# An antibody Fv against a Pseudomonas DUF2591 domain-containing protein

Target sequence: MIELETAALEGEPLGWAVGIALGLHLEVAPPEYGNCWRTFARYRYIATERIARYNPHEDWALGGPVSEMLELSTGPAEWDRDGKCVLRRAQAKGTDVCFEHASQLVASMRAVVYARLGRTVLVPKELC

Starting Fv, numbered sequentially along each chain: VH: QVQLQQSGPELVKPGVSVKISCKASGYTFINYPMYWVKQRPGQGLEWIGWINIYLGTTKYNEKFKGKATLTADTSSSTASMQLSSLTSEDSAVYFCARSQDFAGDYWGQGTSVTVSS VL: DIVLTQSPASLAVSLGQRATISCRASESLTDNGKISLNWYQQKPGQPPKLLIYRASNLESGIPARFSGSGSRTDFTLTINPVEADDVATYYCQQTLKFPFTFGSGTKLEIK

Predicted structure:
């Protein structure tokens, strides 16, 4: 496990941190078939288990509900000279700091991690 | 690195207003709130209020409503506090501080305001 | 407003010994597992310096001889061992509820 700054999280470390912030049971899978180490969530039911890829930092179906649950303030923030949005920001209700990234989902997931886990988080070394 | 540079000392007469500035560098100004603290000579610390620059909102200690007005200018990365209708009770050192986890993690050097008749 | 009561108001400690500073809050500072109590050091003519955030987290660049503990209403800053550079006034601060209030301070001196 290594300690990372929430404001700098991206990729698999960010996805892991979000899952921890939500209290999910997380597992990391070793590299196979060209893939790097990746995060999976284990969901347990009375008679069965489901294991699924956990990448809320890049999958709106995963990150969108989390963003709504924490009542994030989100949106575009900066534009280039051609009018294209190049930066987005997010801040969770009840927190003081906002987070930025070119991807709205990344900015939003950083805000989620900050709200639940604070300014730093422990992440498996393998994901880095 | 992160630096908060405050404007210089003020010597003023009762009844006027003064504006203290706090210029931020070394970080993304809009992402962190700024709050302000008063310290009278030989006394403790008194929280005045804060400005959330991203959301454009302010919150004040009731003791300072009508006395202090907090603003921020993102183009110059400068937060400001105006103190109005000054009295001798307003003579103090005033600090700006960057908020993280609602704590002041970086502080300006302080601005002395002296109100004399 | 949440009142923070620090004790003692002043404290004299020999070099190399342990200093213990107390902060008691008028209501619990623990909410959903988060503790909203910070510690600052202030030397004359200087701004406050953050030592500990959220009761027990050491701020980056602060020596490990500073530590914080406590929960709910009772909090402690411990300096062990005390060094000459630790002569200062120490303040607790709550950030649970507006306005964010400070304790009255504890002045640390070397015997």
């Amino acid at each position: 496990m290594i300690e990372l700054e929430t404001a700098a999280l991206e990729g698999e470390p960010l996805g892991w941190a979000v899952g921890i912030a939500l209290g999910l049971h997380l597992e990391v899978a070793p590299p196979e078939y060209g893939n790097c180490w990746r995060t999976f969530a284990r969901y347990r039911y009375i008679a069965t288990e489901r294991i699924a890829r956990y990448n809320p930092h890049e999958d709106w179906a995963l990150g969108g509900p989390v963003s709504e649950m924490l009542e994030l303030s989100t949106g575009p923030a900066e534009w280039d000279r051609d009018g294209k949005c190049v930066l987005r920001r997010a801040q969770a209700k009840g927190t003081d700091v906002c987070f930025e990234h070119a991807s709205q989902l990344v900015a939003s997931m950083r805000a989620v991690v900050y709200a639940r886990l604070g300014r730093t988080v422990l992440v498996p070394k393998e994901l880095c | 690195q992160v630096q908060l540079q405050q404007s210089g000392p003020e010597l003023v007469k009762p009844g006027v207003s003064v504006k203290i500035s706090c210029k931020a560098s070394g970080y993304t100004f809009i992402n962190y709130p700024m709050y302000w603290v008063k310290q009278r000579p030989g006394q403790g610390l008194e929280w005045i209020g804060w400005i959330n620059i991203y959301l454009g909102t302010t919150k004040y200690n009731e003791k300072f409503k009508g006395k202090a007005t907090l603003t921020a200018d993102t183009s110059s990365s400068t937060a400001s506090m105006q103190l109005s209708s000054l009295t001798s009770e307003d003579s103090a050192v005033y600090f700006c501080a960057r908020s993280q986890d609602f704590a002041g993690d970086y502080w300006g050097q302080g601005t002395s305001v002296t109100v004399s008749s | 407003d949440i009142v923070l009561t620090q004790s003692p108001a002043s404290l004299a400690v020999s070099l190399g010994q342990r200093a213990t500073i107390s902060c008691r809050a008028s209501e619990s500072l623990t909410d959903n597992g988060k503790i909203s109590l910070n510690w600052y050091q202030q030397k004359p003519g200087q701004p406050p310096k953050l030592l500990i955030y959220r009761a027990s987290n050491l701020e980056s660049g602060i020596p490990a001889r500073f530590s914080g503990s406590g929960s709910r209403t009772d909090f402690t800053l411990t300096i062990n061992p005390v060094e000459a550079d630790d002569v200062a006034t120490y303040y607790c601060q709550q950030t649970l509820k507006f306005p964010f209030t400070f304790g009255s301070g504890t002045k640390l001196e070397i015997k």

Every structure and outcome here comes from computation rather than measurement.

## CDR-H3 at target Asp96

The first mutant is VH S99E, which replaces a serine that hydrogen-bonds to target Asp96. With this swap introduced, predicted affinity falls steeply. The Fv cannot be placed reliably, but a longer, negative side chain probably both crowds and repels the aspartate. The starting Fv remains the template, the best design so far.

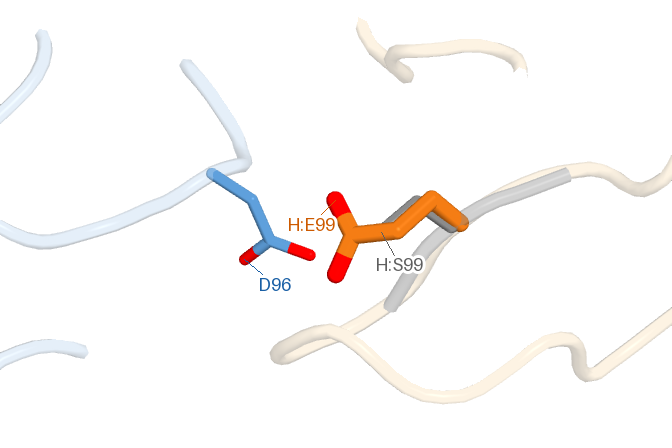
VH S99E overlaid on the template's pose at target Asp96, with the old side chain gray, the new one orange and target residues blue. Dashes in these pictures mark polar contacts in a single prediction; only those that persist from model to model count as bonds in the text.

VH S99N trades the same hydroxyl partner of target Asp96 for an amide. The predicted outcome is a large loss of affinity, and the serine stays. Again no trustworthy pose emerges. Since asparagine is neutral, size or hydrogen-bond geometry explains both results better than charge alone.

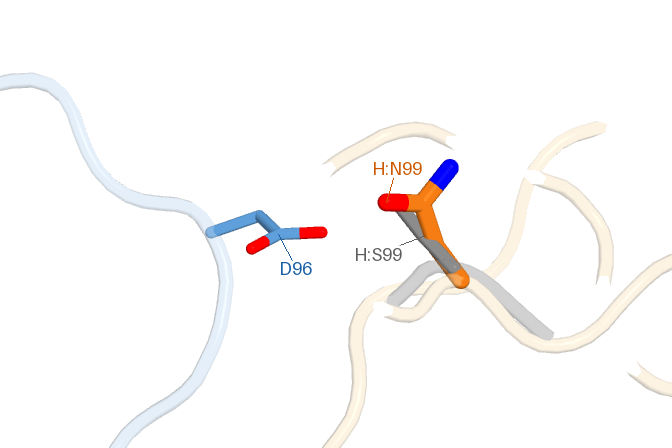
VH S99N overlaid on the template's pose at target Asp96.

## CDR-H2 against the target's strands

VH Y54W replaces a tyrosine that hydrogen-bonds to target Ser73 and rests against Arg89, Gln91 and Cys98. The swap is expected to strengthen binding, and this mutant becomes the template. Tryptophan gives up the hydrogen bonds but covers all those target residues plus Thr74 and Ala90, while VH Asn52 gains a hydrogen bond to target Gln91. Broader packing seems to outweigh the lost hydroxyl.

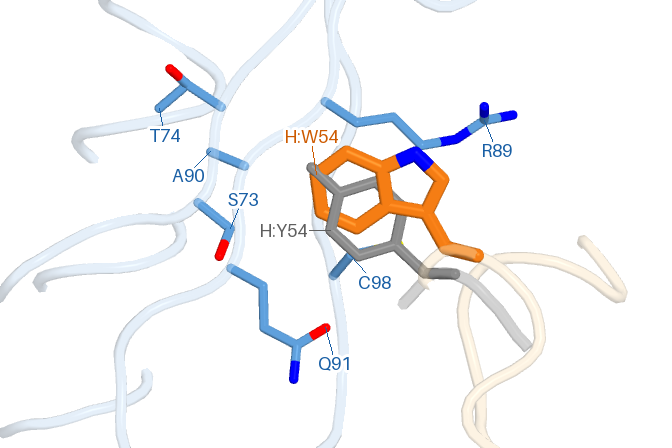
VH Y54W with target Ser73, Thr74, Arg89, Ala90, Gln91 and Cys98.

## Around the target's Asp96 loop

VH F102K alters a phenylalanine lying along target Gly94, Thr95 and Asp96, its backbone bonded to the aspartate. The computed effect is unfavorable for binding, so phenylalanine stays. Lysine keeps the backbone bond and adds a hydrogen bond to target Gly94, but packs only against Asp96. VH Gln100 and Asp101 also lose hydrogen bonds. The flat ring probably seats CDR-H3 better than a flexible, charged chain.

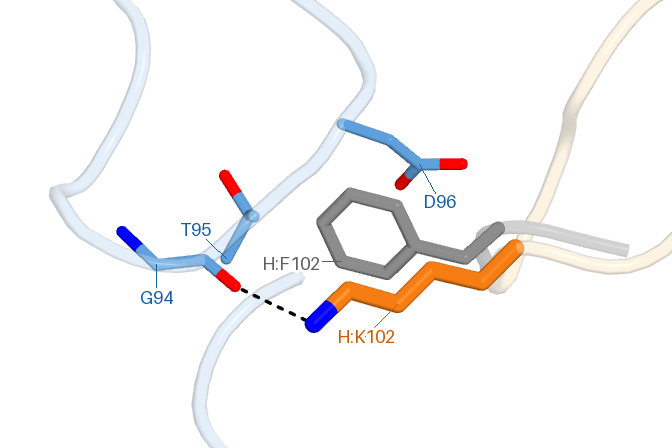
VH F102K with target Gly94, Thr95 and Asp96.

VH P33S replaces a proline resting against target Asp96. Following the swap, the modelled complex shows improved binding, and the template takes the serine. It hydrogen-bonds to the backbone of target Asp96 through both its own backbone and its side chain. Proline has neither an amide hydrogen nor a hydroxyl, which plausibly explains the gain. Other contacts shift too: VL Arg54 now bonds to target Leu117, while VH Asn31 loses its bond to target Arg89.

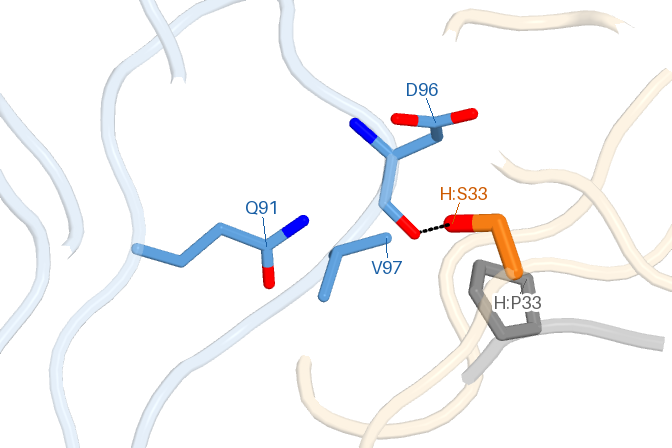
VH P33S with target Gln91, Asp96 and Val97.

## Target Arg119, Val97 and their neighbors

VH Q100K changes a glutamine that leans on target Arg119 and bonds through its backbone to target Asp96. With lysine introduced, predicted affinity falls, and the template is unchanged. Both contacts persist, but a positive charge now sits near the arginine, apparently without enough compensation.

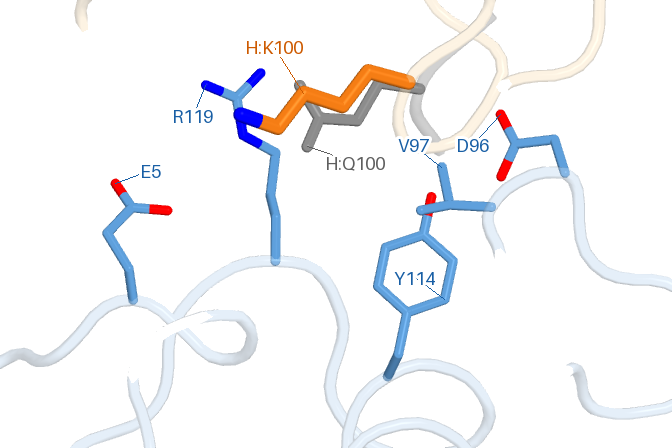
VH Q100K with target residues including Asp96, Tyr114 and Arg119.

VH T28S/S99T/D101E combines three swaps. In the template, VH Thr28 grazes target Glu100, VH Ser99 bonds to target Asp96, and VH Asp101 makes backbone bonds to target Asp96 and Tyr114, also packing against the latter. The prediction is a gain of affinity, and all three enter the template. VH Ser28 remains peripheral, and VH Thr99 preserves the hydrogen bond. VH Glu101 keeps its predecessor's contacts and extends to target Gly118 and Arg119, bonding to the arginine's backbone. That longer reach may help, but no swap is tested alone, so the credit belongs to the set.

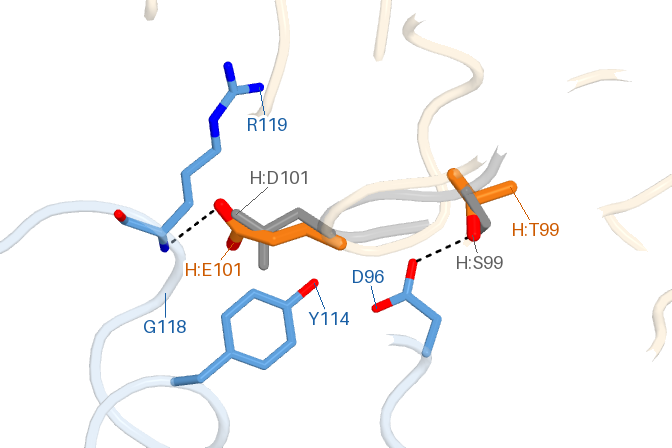
VH S99T/D101E with target Asp96, Tyr114, Gly118 and Arg119.

VH Y32V removes a ring that sits against target Val97. Binding is expected to stay about the same, and the swap is not kept. Valine only brushes target Asp96, while VH Asn31 gains hydrogen bonds to target Arg89 and Glu100. Either the ring contributes little or these bonds offset its loss.

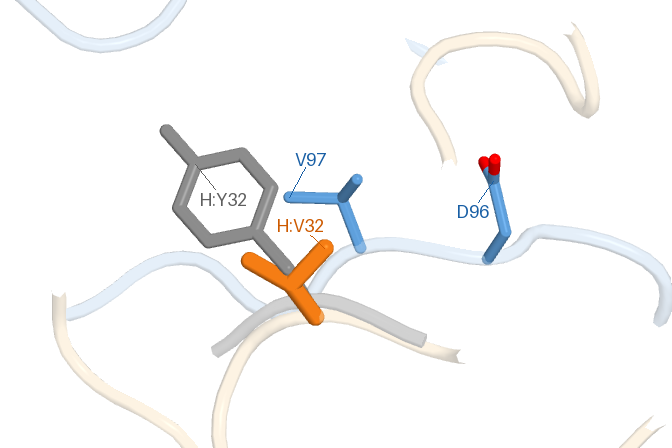
VH Y32V with target Asp96 and Val97.

VL Y53F takes the hydroxyl off a framework tyrosine lying against target Arg119. The computed effect on binding is roughly neutral, so the template keeps tyrosine. Phenylalanine makes the same contact, suggesting that the ring is sufficient.

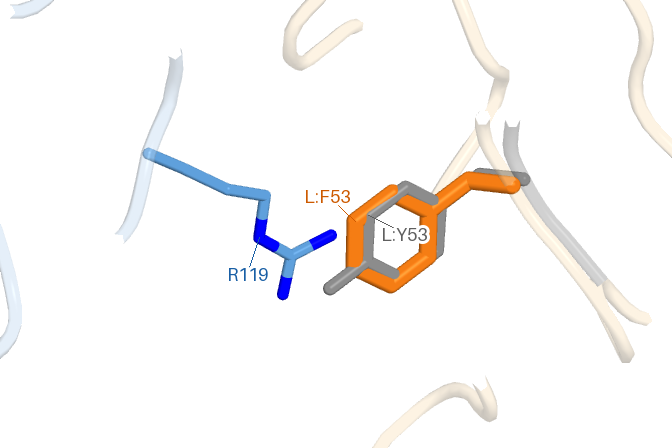
VL Y53F with target Arg119.

## From CDR-H1 across to CDR-L1

VH N31Y/Y32A/F102D changes both CDR-H1 and CDR-H3. VH Asn31 pairs backbones with target Cys98 and touches Glu100, VH Tyr32 meets target Val97, and VH Phe102 covers target Gly94 through Asp96. Following these swaps, the modelled complex shows severely impaired binding, and none is kept. VH Tyr31 retains the backbone bond but packs against target Ala7, Val97 and Phe99, while VH Ala32 hardly reaches the target. VH Asp102 puts a negative charge beside target Asp96, which also loses contact with VH Trp50. Repulsion and lost aromatic packing are likely causes, though their shares cannot be separated.

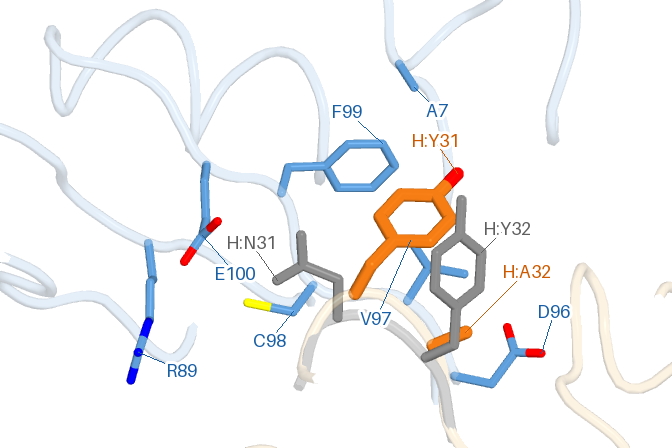
VH N31Y/Y32A with target residues including Ala7, Val97, Cys98, Phe99 and Glu100.

VH Q100R returns to the glutamine that contacts target Asp96 and Arg119. With arginine introduced, predicted affinity holds about steady, and glutamine stays. Like charges again lie close together, but VH Arg100 adds a backbone bond to target Arg119, and VH Glu101 forms a salt bridge with that same residue. These additions, not seen with lysine in the earlier template, may cancel the repulsion.

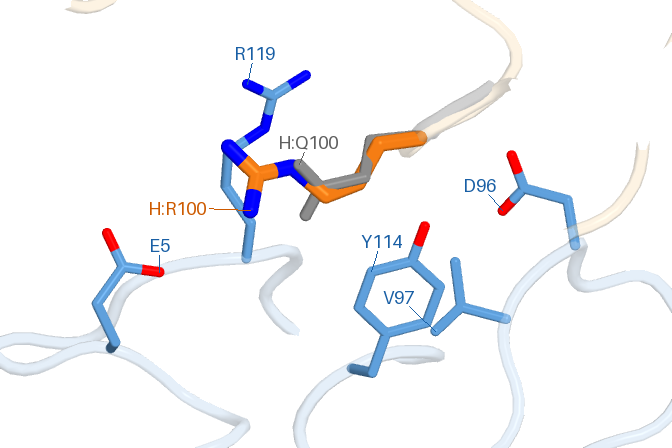
VH Q100R with target residues including Asp96, Tyr114 and Arg119.

VH N31D puts an acid in place of the amide beside target Cys98 and Glu100. The predicted outcome is a large loss of affinity, so asparagine stays. The Fv adopts a different pose, in which VH Asp31 hydrogen-bonds to target Asp96, Val97 and Tyr114 and forms a salt bridge with Arg119. Repulsion from target Glu100 may disfavor the original arrangement. Attractive contacts at one residue do not guarantee a better interface overall.

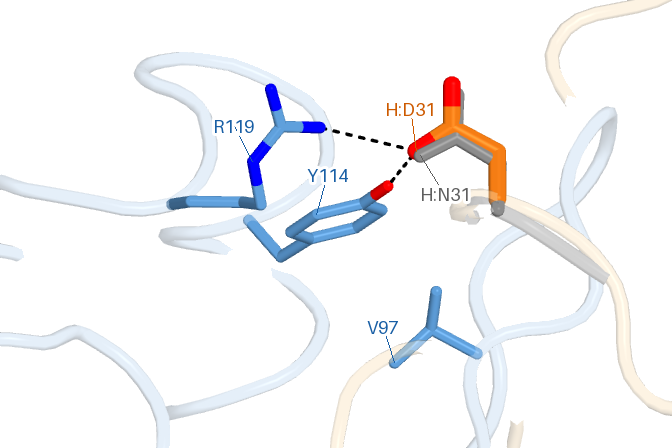
VH N31D with target Val97, Tyr114 and Arg119, the template overlaid on the mutant's pose.

VL K34T shortens a lysine that hydrogen-bonds to the backbone of target Ala115. The swap is expected to leave binding essentially unchanged and is not adopted. Threonine finds no lasting contact, while VH Asn31 gains bonds to target Arg89 and Glu100. The lysine's bond appears dispensable.

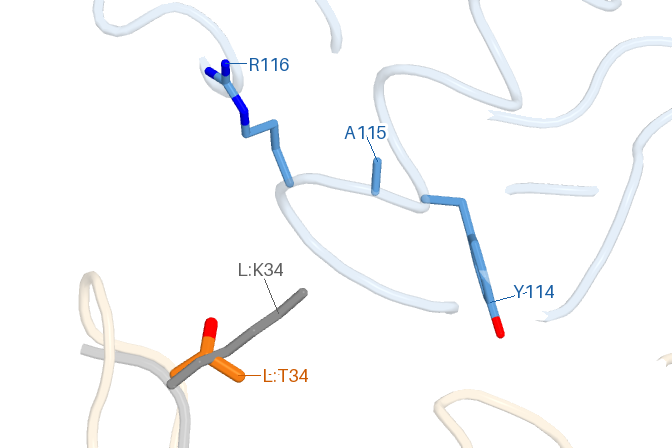
VL K34T with target Tyr114, Ala115 and Arg116.

VH N31R/T99F/Q100E replaces the asparagine paired with target Cys98, the threonine bonded to target Asp96 and the glutamine against target Arg119. The computed effect is strongly unfavorable for binding, and the template stands. Without a dependable pose, contacts cannot explain the result. A bulky VH Phe99 would fit the earlier signs of limited room there, but either other swap could contribute.

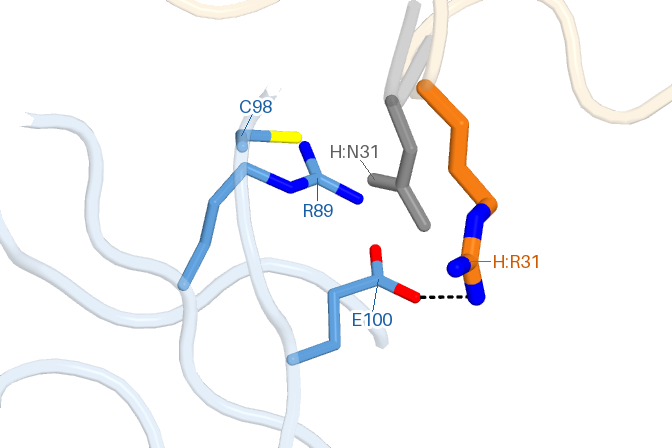
VH N31R with target Arg89, Cys98 and Glu100.

## The whole interface

The best design carries VH T28S/P33S/Y54W/S99T/D101E with VL unchanged. It is predicted to bind far better than the starting Fv, and its interface is modelled with confidence.

Final sequence: VH: QVQLQQSGPELVKPGVSVKISCKASGYSFINYSMYWVKQRPGQGLEWIGWINIWLGTTKYNEKFKGKATLTADTSSSTASMQLSSLTSEDSAVYFCARTQEFAGDYWGQGTSVTVSS VL: DIVLTQSPASLAVSLGQRATISCRASESLTDNGKISLNWYQQKPGQPPKLLIYRASNLESGIPARFSGSGSRTDFTLTINPVEADDVATYYCQQTLKFPFTFGSGTKLEIK

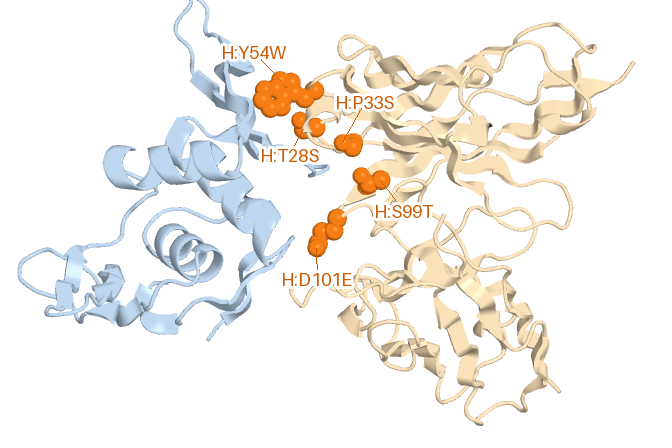
The final complex, with the target pale blue, the Fv pale orange and the side chains that differ from the start as orange spheres.

The predictions favor a binder that surrounds target Asp96 with hydrogen bonds and aromatic packing: serine at VH 33, a small hydroxyl side chain at VH 99, the CDR-H3 backbone, and phenylalanine at VH 102. Against the target's strands they favor a broad tryptophan ring at VH 54, and beside target Cys98 a neutral asparagine at VH 31. Glutamate at VH 101 reaches toward target Arg119, although its support comes only from a combined mutant. VH 32, VL 34 and VL 53 tolerate the single swaps tried.

They disfavor side chains larger than threonine at VH 99, aspartate at VH 31, a charged replacement for the ring at VH 102, and an uncompensated positive charge at VH 100 beside target Arg119.